A phenylalanine on one of the target's helices marked the site, an aromatic ring among aliphatic side chains, with arginines, lysines and acidic residues around them. The target was a THUMP domain-containing protein from Thermoprotei, possibly represented by just one domain, and the binder was a helical miniprotein of 65 residues. All structures and effects on binding described here were inferred by computation, not observed in experiments.

Target sequence: MKSKVRLVRSFTGYIYVEGSCDTLIKLLTYLRDEYRRNTADINDTLRILNNFDAFYEIMRRKFKDFISPKKDEGDLIKGVVTIDKLKLFKKDGMNYVVLVLDKKVELNFISKVLSDLGIEFEVSTE

Starting binder sequence: MTVAEIELLAEQIIQPLLPIALRRLDELDGDEDEEAAQEIFYSFNDSVGIVQDTARRMIEEVERQ

In silico complex, binder last:
Amino acid sequence: MKSKVRLVRSFTGYIYVEGSCDTLIKLLTYLRDEYRRNTADINDTLRILNNFDAFYEIMRRKFKDFISPKKDEGDLIKGVVTIDKLKLFKKDGMNYVVLVLDKKVELNFISKVLSDLGIEFEVSTE
Amino acid sequence: MTVAEIELLAEQIIQPLLPIALRRLDELDGDEDEEAAQEIFYSFNDSVGIVQDTARRMIEEVERQ
């Protein structure tokens, strides 16, 4: 049974991607490997998701909202950062993630990537 | 050494890092020192990264043999 991803376009223009931790690991790994997005933000986000419980506990202690992955200065200058920030939460005993994508990432791009992976998704607006 | 043993050792090294990070966060003067909390988060994240990168290299060496 496939996990469903939610794509939300915020009123400020950011794209939010919500899904299970496992599904978003697949998405980010695909971006890194197939779309050649081997950037610091993606690798750091993958590290966080692969250690979900530990980072969840840290986030709950002092970070009540979003946390930012480490970003490389060169990636920022070149405009190839994909992940702006993320939030970890648990719902019905499952691990969930909200990714806030960098402002330059377009909805059509992320929709195409999800389709390539065969991941079901729905799109909404705030 | 097997891949499974390398993965277990990496987990065993990472596991005690969490309570150390949580204690450092608890020692901050209230919730007002965002910069210090962020530094503690990045330090923990970097430490996990070093351990996992080392384990990956060891696994690659084992699989090459």
């Amino acid at each position: 049974m496939k996990s469903k991803v939610r794509l939300v376009r915020s009123f400020t223009g950011y794209i939010y991607v919500e899904g299970s931790c496992d599904t978003l690991i697949k998405l980010l790994t695909y971006l890194r490997d197939e779309y050649r997005r081997n950037t610091a933000d993606i690798n750091d986000t993958l590290r966080i998701l692969n250690n979900f419980d530990a980072f969840y506990e840290i986030m709950r202690r002092k970070f009540k909202d979003f946390i930012s992955p480490k970003k490389d200065e060169g990636d920022l200058i070149k405009g190839v950062v994909t992940i702006d920030k993320l939030k970890l939460f648990k719902k019905d005993g499952m691990n969930y993630v909200v990714l806030v994508l960098d402002k330059k990432v377009e909805l059509n791009f992320i929709s195409k990537v999800l389709s390539d992976l065969g991941i079901e998704f729905e799109v909404s607006t705030e | 050494m097997t891949v499974a043993e390398i993965e277990l050792l990496a987990e065993q090294i990472i596991q005690p890092l969490l309570p150390i990070a949580l204690r450092r966060l608890d020692e901050l003067d209230g919730d007002e020192d965002e910069e210090a909390a962020q530094e503690i988060f990045y330090s923990f994240n970097d430490s996990v990264g070093i351990v996992q990168d080392t384990a990956r290299r060891m696994i690659e060496e084992v699989e090459r043999q």

The phenylalanine was the target's Phe55. In the starting model, the binder's first helix laid Leu18, Leu22 and Leu25 along the target's Ile58, while its second helix brought Phe41 and Phe44 against both Phe55 and Ile58. The binder's Asp26 and Asp46 formed salt bridges with the target's Arg61 and Lys70, respectively. Each mutant was compared with the parent sequence, meaning the best design at that point. All replacements were in the binder.

## Positions 22 and 44

The mutant Leu22Arg+Phe44Leu was inferior by the score. Leu22 had rested on the target's Ile58 and Arg61, and Phe44 on its Ala54, Phe55 and Ile58; the mutant could not be placed reliably. A positive charge beside Arg61 and the loss of a broad ring were both plausible causes.

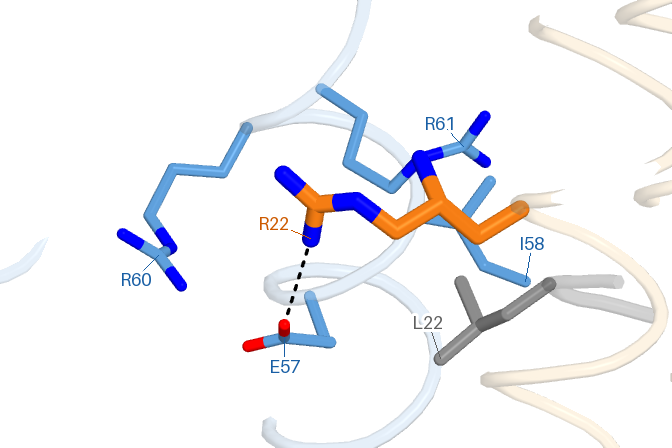
Leu22Arg near the target's Glu57, Ile58, Arg60 and Arg61, with the old side chain in gray, the new one in orange and target residues in blue. Here and below, any dashes link polar atoms that lie close in one sampled model; the text follows the consensus of the predictions, so the two can differ.

## Positions 22 and 41

With Leu22Lys+Phe41Asp, the modelled interface deteriorated, and no dependable binding mode emerged. Phe41 had lain among the target's Phe55, Ile58, Phe63 and Ile67, nonpolar neighbours that would offer a carboxylate little compensation for losing water. Lysine at 22 may have added repulsion from the target's Arg61.

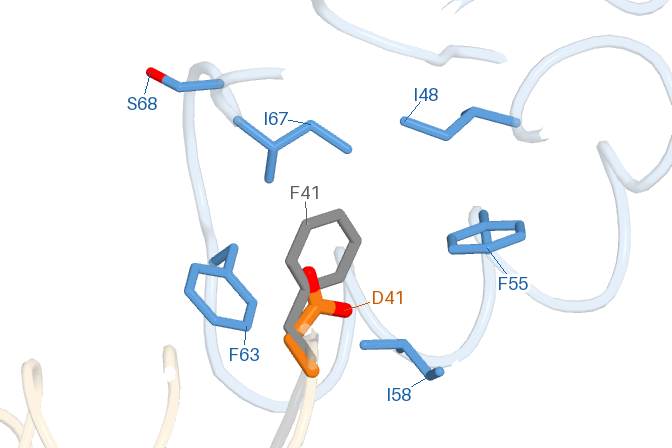
Phe41Asp, overlaid on the earlier design's pose, near the target's Phe55, Ile58, Phe63 and Ile67.

## Positions 18 and 42

Leu18Tyr+Tyr42Phe scored as inferior to the parent sequence, and its position on the target was uncertain. Leu18 had fitted against the target's Ala54 and Ile58, where a rigid ring may have been too bulky. Tyr42 had only grazed the target's loop from Ser68 to Lys70.

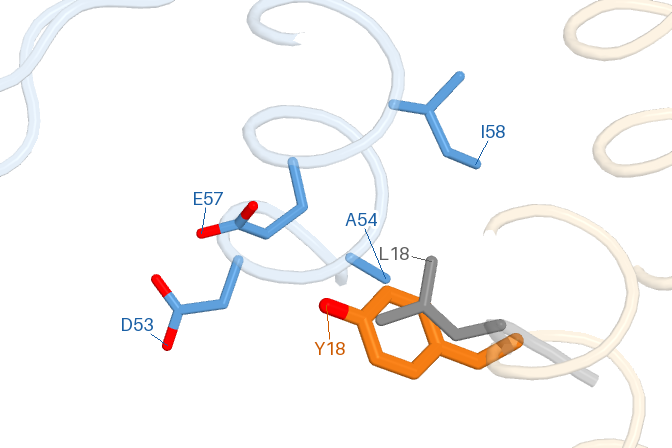
Leu18Tyr beside the target's Asp53, Ala54, Glu57 and Ile58.

## Position 64

Arg64Ser left the score essentially unchanged. Neither side chain made lasting contact with the target from this end of the second helix, so the charge was apparently dispensable. The parent sequence was retained.

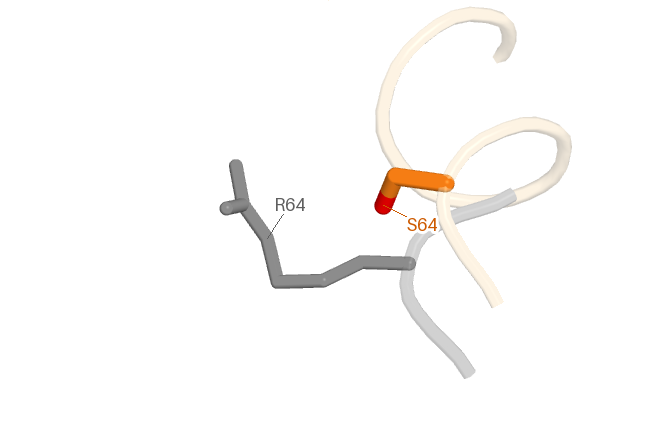
Arg64Ser, with no target residue close enough to be shown.

## Position 42

Tested alone, Tyr42Phe was about level with the parent sequence and was not kept. The ring still brushed the target's Ser68, though no longer Pro69 or Lys70, and the binder's Asp26 stopped packing against the target's Arg61. The hydroxyl seemed to matter little, which pointed to Leu18Tyr as the likelier liability in the earlier pair.

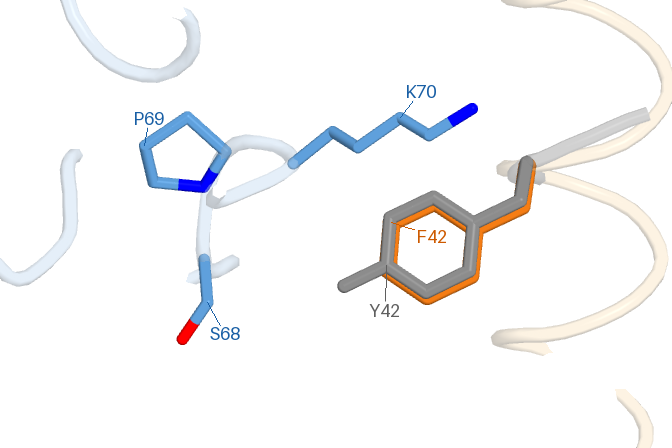
Tyr42Phe next to the target's Ser68, Pro69 and Lys70.

## Positions 44 and 49

The modelled interface deteriorated with Phe44Ala+Gly49Ala, which yielded no convincing complex. A methyl group could hardly cover the target's Ala54, Phe55 and Ile58 as Phe44 had. Gly49 had just skimmed the target's Arg47, however, so crowding by the added methyl there could not be excluded.

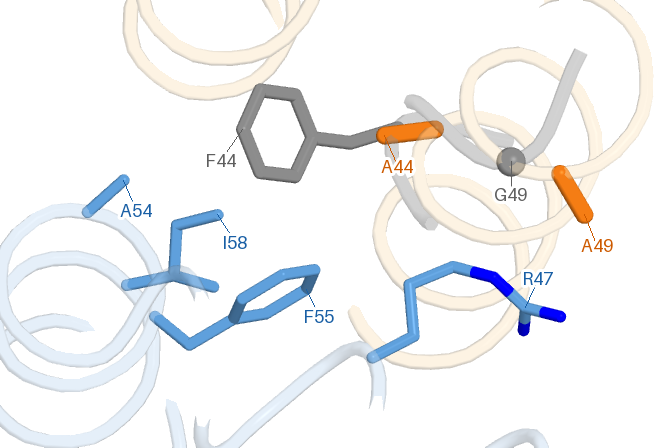
Phe44Ala+Gly49Ala with the target's Arg47, Ala54, Phe55 and Ile58.

## Positions 25 and 46

Leu25Glu+Asp46Gln proved inferior by the score, with no well-defined pose. Leu25 had packed against the target's Ile58, Arg61 and Lys62. Basic side chains have long hydrocarbon stems, so a leucine may suit them even where their charges seem to invite glutamate. The other replacement removed the charge that had paired with the target's Lys70, and either loss could have been responsible.

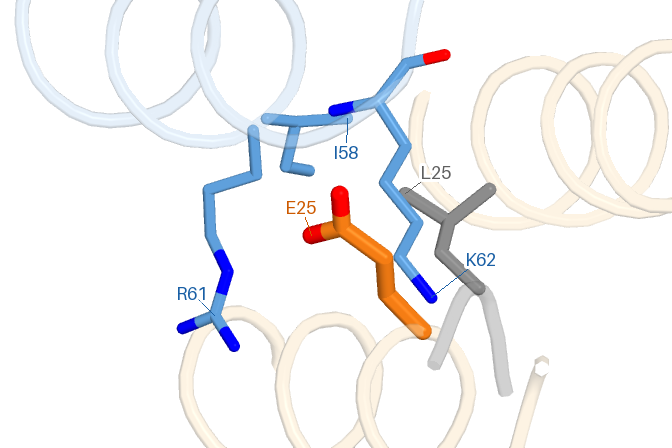
Leu25Glu among the target's Ile58, Arg61 and Lys62.

## Position 42 again

Tyr42Lys made no appreciable difference to the score. The lysine gave up the tyrosine's glancing contacts with the target's Ser68, Pro69 and Lys70, further suggesting that this position contributed little. Tyrosine stayed in the parent sequence.

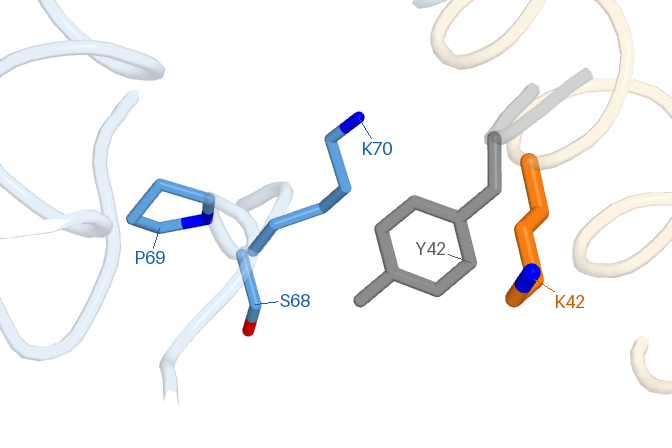
Tyr42Lys beside the target's Ser68, Pro69 and Lys70.

## Positions 41 and 42

By the score, Phe41Trp+Tyr42Leu was inferior, and the model no longer settled on a reliable arrangement. Since position 42 had tolerated two quite different residues, suspicion fell on tryptophan. Its double ring may not have fitted where Phe41 had met the target's Phe55, Ile58, Phe63 and Ile67.

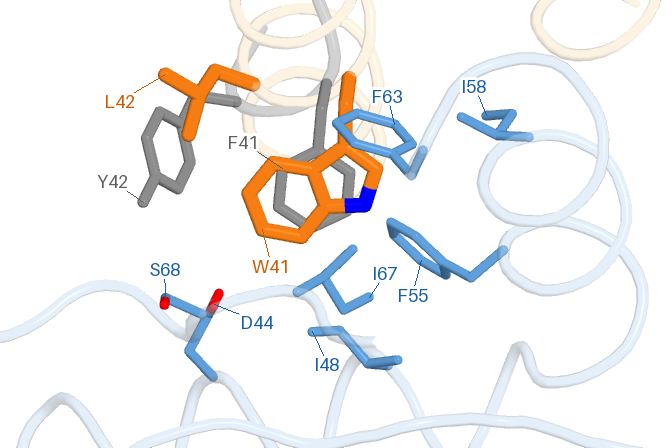
Phe41Trp+Tyr42Leu with target residues including Phe55, Ile58, Phe63, Ile67 and Ser68.

## Position 45

Asn45Leu was superior by the score and became the parent sequence. Asparagine had hydrogen-bonded to the target's Asp44 and rested on Phe55. Leucine gave up that bond but packed against the target's Asp44, Arg47, Ile48 and Phe55, probably gaining more from nonpolar burial than the bond had supplied. Elsewhere, the binder's Tyr42 settled against the target's Lys70 and its Asp53 formed a salt bridge with the target's Arg47, while its Ala37 lost touch with the target's Phe63.

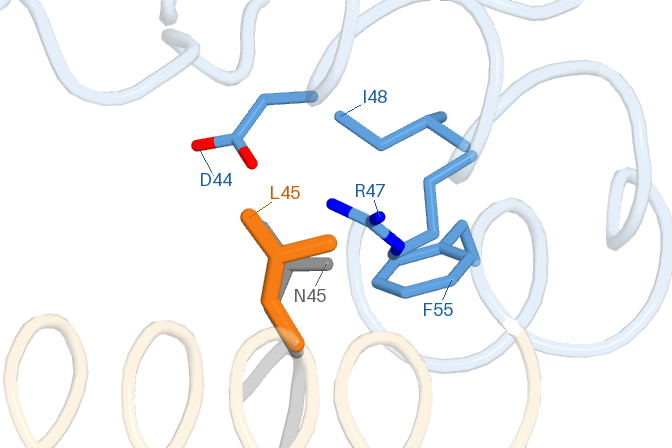
Asn45Leu among the target's Asp44, Arg47, Ile48 and Phe55.

## Positions 18 and 41

Leu18Ala+Phe41Tyr was roughly equivalent to the new parent sequence and was set aside. Alanine lost the target's Ile58 and scarcely reached Ala54. Tyrosine kept the ring's contacts with the target's Phe55, Phe63 and Ile67, added Ile58 and Ser68, and hydrogen-bonded to the Ser68 backbone. The binder's Leu45 and Gln52 meanwhile lost their respective contacts with the target's Arg47 and Asn51. Gains and losses may have cancelled, though neither replacement was tested alone.

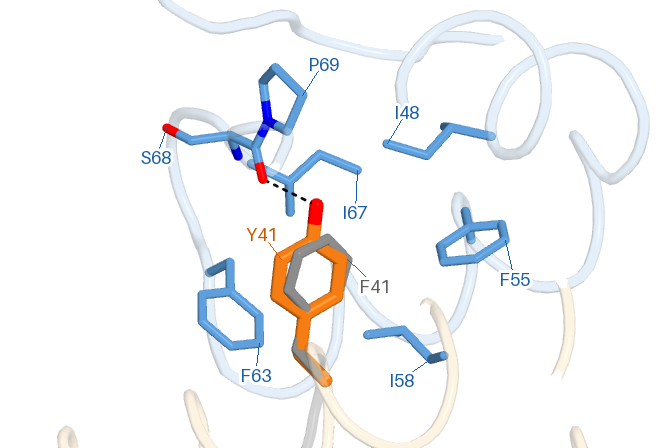
Phe41Tyr near the target's Phe55, Ile58, Phe63, Ile67 and Ser68.

## Positions 25 and 45

With Leu25Ile+Leu45Met, the modelled interface deteriorated sharply, leaving no trustworthy pose. Both replacements preserved hydrophobicity, which suggested that shape mattered too. Isoleucine branches nearer the backbone and may have fitted poorly against the target's Ile58, Arg61 and Lys62; flexible methionine may have sat less firmly on its Ile48 and Phe55. Their effects could not be separated.

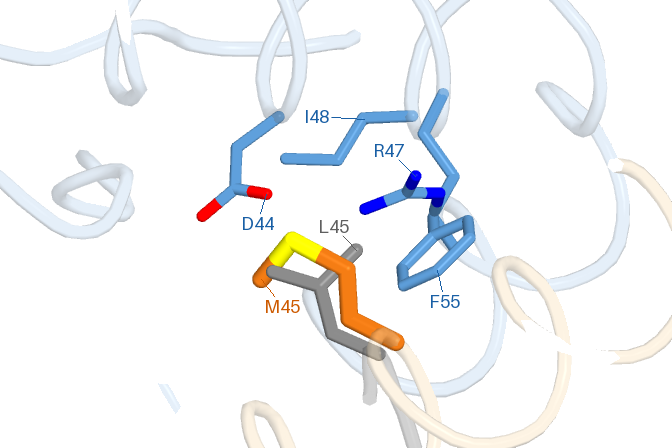
Leu45Met with the target's Asp44, Arg47, Ile48 and Phe55.

## Position 22

Leu22Val was inferior by the score. In the parent sequence, leucine spanned the target's Glu57, Ile58 and Arg61, whereas valine retained only Arg61. The position appeared to need a nonpolar side chain long enough to reach Ile58.

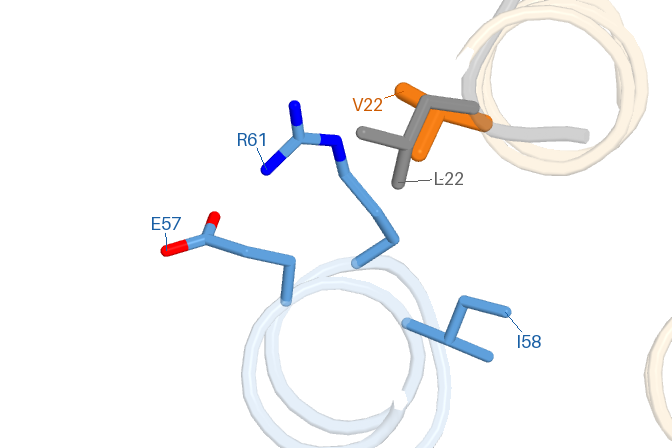
Leu22Val facing the target's Glu57, Ile58 and Arg61.

## Positions 26 and 45

The score placed Asp26Leu+Leu45Asn far below the parent sequence, and the binder had no credible placement. The mutant surrendered both the salt bridge to the target's Arg61 and the leucine that had packed on its Ile48 and Phe55. Asparagine at 45 had been compatible with a defined complex in the starting design, so the loss of Asp26 probably contributed.

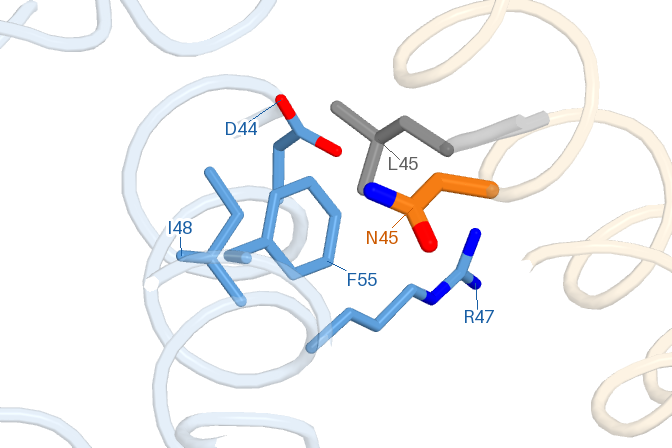
Leu45Asn beside the target's Asp44, Arg47, Ile48 and Phe55.

## Positions 51 and 58

The modelled interface improved with Val51Ile+Met58Lys, and both replacements were carried forward. Neither position contacted the target consistently, before or after. The binder's Gln52 gained packing and a hydrogen bond with the target's Arg47, perhaps through a small adjustment of the second helix, but the contacts did not reveal which replacement helped.

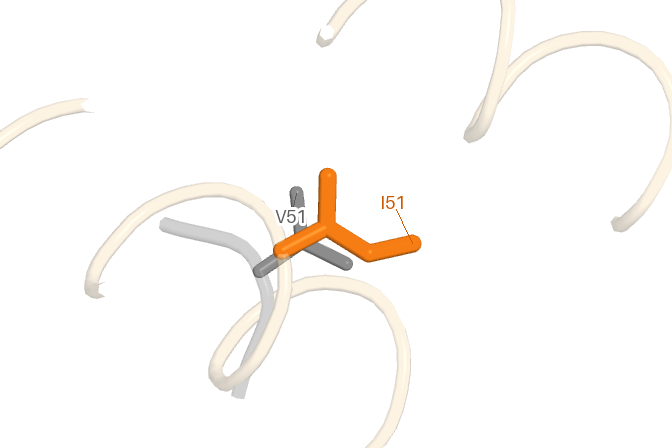
Val51Ile, with no target residue near enough to appear.

## Positions 22 and 52

Leu22Asp+Gln52Thr was greatly inferior by the score, and its binding mode was unresolved. Aspartate might have paired with the target's Arg61, but it removed nonpolar cover from Ile58 and brought a like charge near Glu57. Threonine was probably too short to reproduce the glutamine's hydrogen bonds with the target's Arg47 and Asn51.

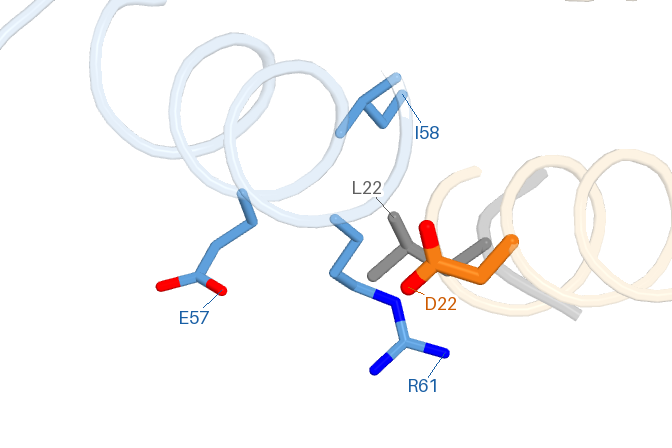
Leu22Asp near the target's Glu57, Ile58 and Arg61.

## Positions 8 and 16

Leu8Ala+Pro16Glu scored as superior and became the parent sequence. Both positions lay in the first helix, without persistent target contacts in either form. Removing a proline may have regularized that helix, although the pair left this unproven. The binder's Phe41, Leu45 and Val48 gained packing on the target's Ile58, Ile48 and Phe55, respectively. The target's Arg47 lost its packing with the binder's Leu45 and Val48 and its hydrogen bond with Gln52.

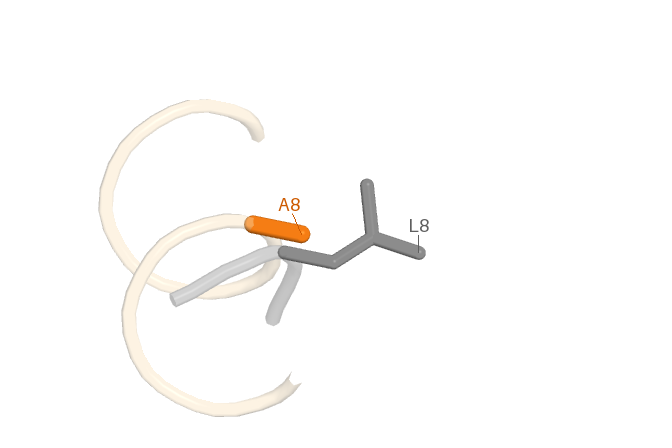
Leu8Ala, with no target residue within drawing range.

## Positions 29 and 32

Asp29Pro+Glu32Asp neither improved nor weakened the modelled interface noticeably, and was not adopted. Both positions lay in the loop between the binder's helices, where neither old nor new residues engaged the target steadily.

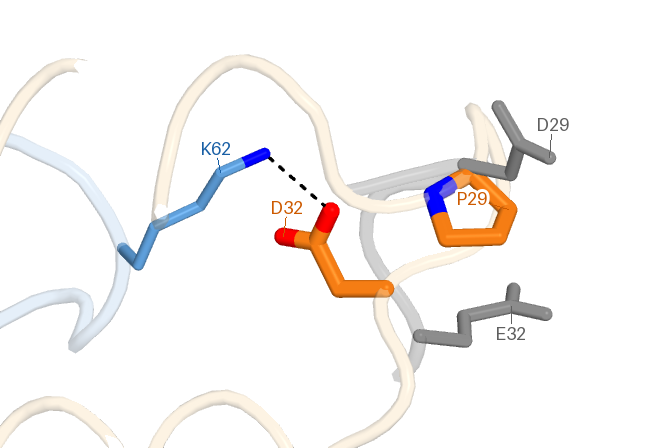
Asp29Pro+Glu32Asp with the target's Lys62.

## Position 18

Leu18Trp caused the modelled interface to deteriorate severely. Where leucine had packed on the target's Ala54 and Ile58, tryptophan left no reliable pose. Together with the earlier tyrosine and alanine mutants, this suggested a tight space that accepted a smaller side chain more readily than a larger one.

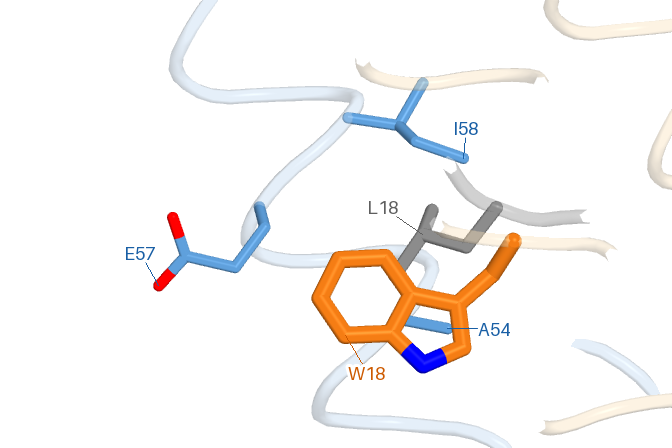
Leu18Trp beside the target's Ala54, Glu57 and Ile58.

## What the site favored

The best design combined Leu8Ala+Pro16Glu+Asn45Leu+Val51Ile+Met58Lys. It was far superior to the starting design by the score, and its interface was predicted with confidence.

Final binder sequence: MTVAEIEALAEQIIQELLPIALRRLDELDGDEDEEAAQEIFYSFLDSVGIIQDTARRKIEEVERQ

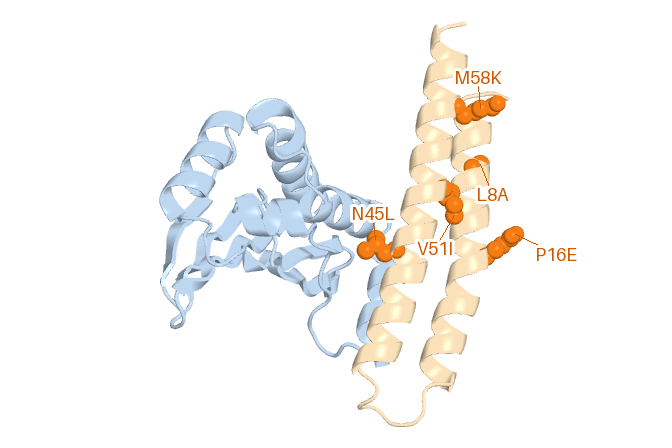
The final complex, with the target in pale blue, the binder in pale orange and side chains that differ from the start as orange spheres.

The predictions favored close nonpolar cover of the target's Phe55 and Ile58. The binder supplied it through leucines at 18, 22 and 25, phenylalanines at 41 and 44, and Val48. The clearest single gain came from leucine in place of asparagine at 45, against the target's Ile48 and Phe55. Tyrosine at 41 and alanine at 18 were tolerated when introduced together.

Around this core, the favored design paired its Asp26, Asp46 and Asp53 with the target's Arg61, Lys70 and Arg47, respectively, and hydrogen-bonded Gln52 to the target's Asn51, although none of these was tested in isolation. Binder positions 29, 32, 42 and 64 were permissive toward the residues tried, while paired replacements away from the contact surface could still improve predicted binding.

The predictions argued most directly against tryptophan at 18 and valine at 22. With the caution due to paired replacements, they also disfavored tyrosine at 18, tryptophan at 41, smaller residues at 44, charges at 22, 25 or 41, and exchanging the leucines at 25 and 45 for other hydrophobic shapes.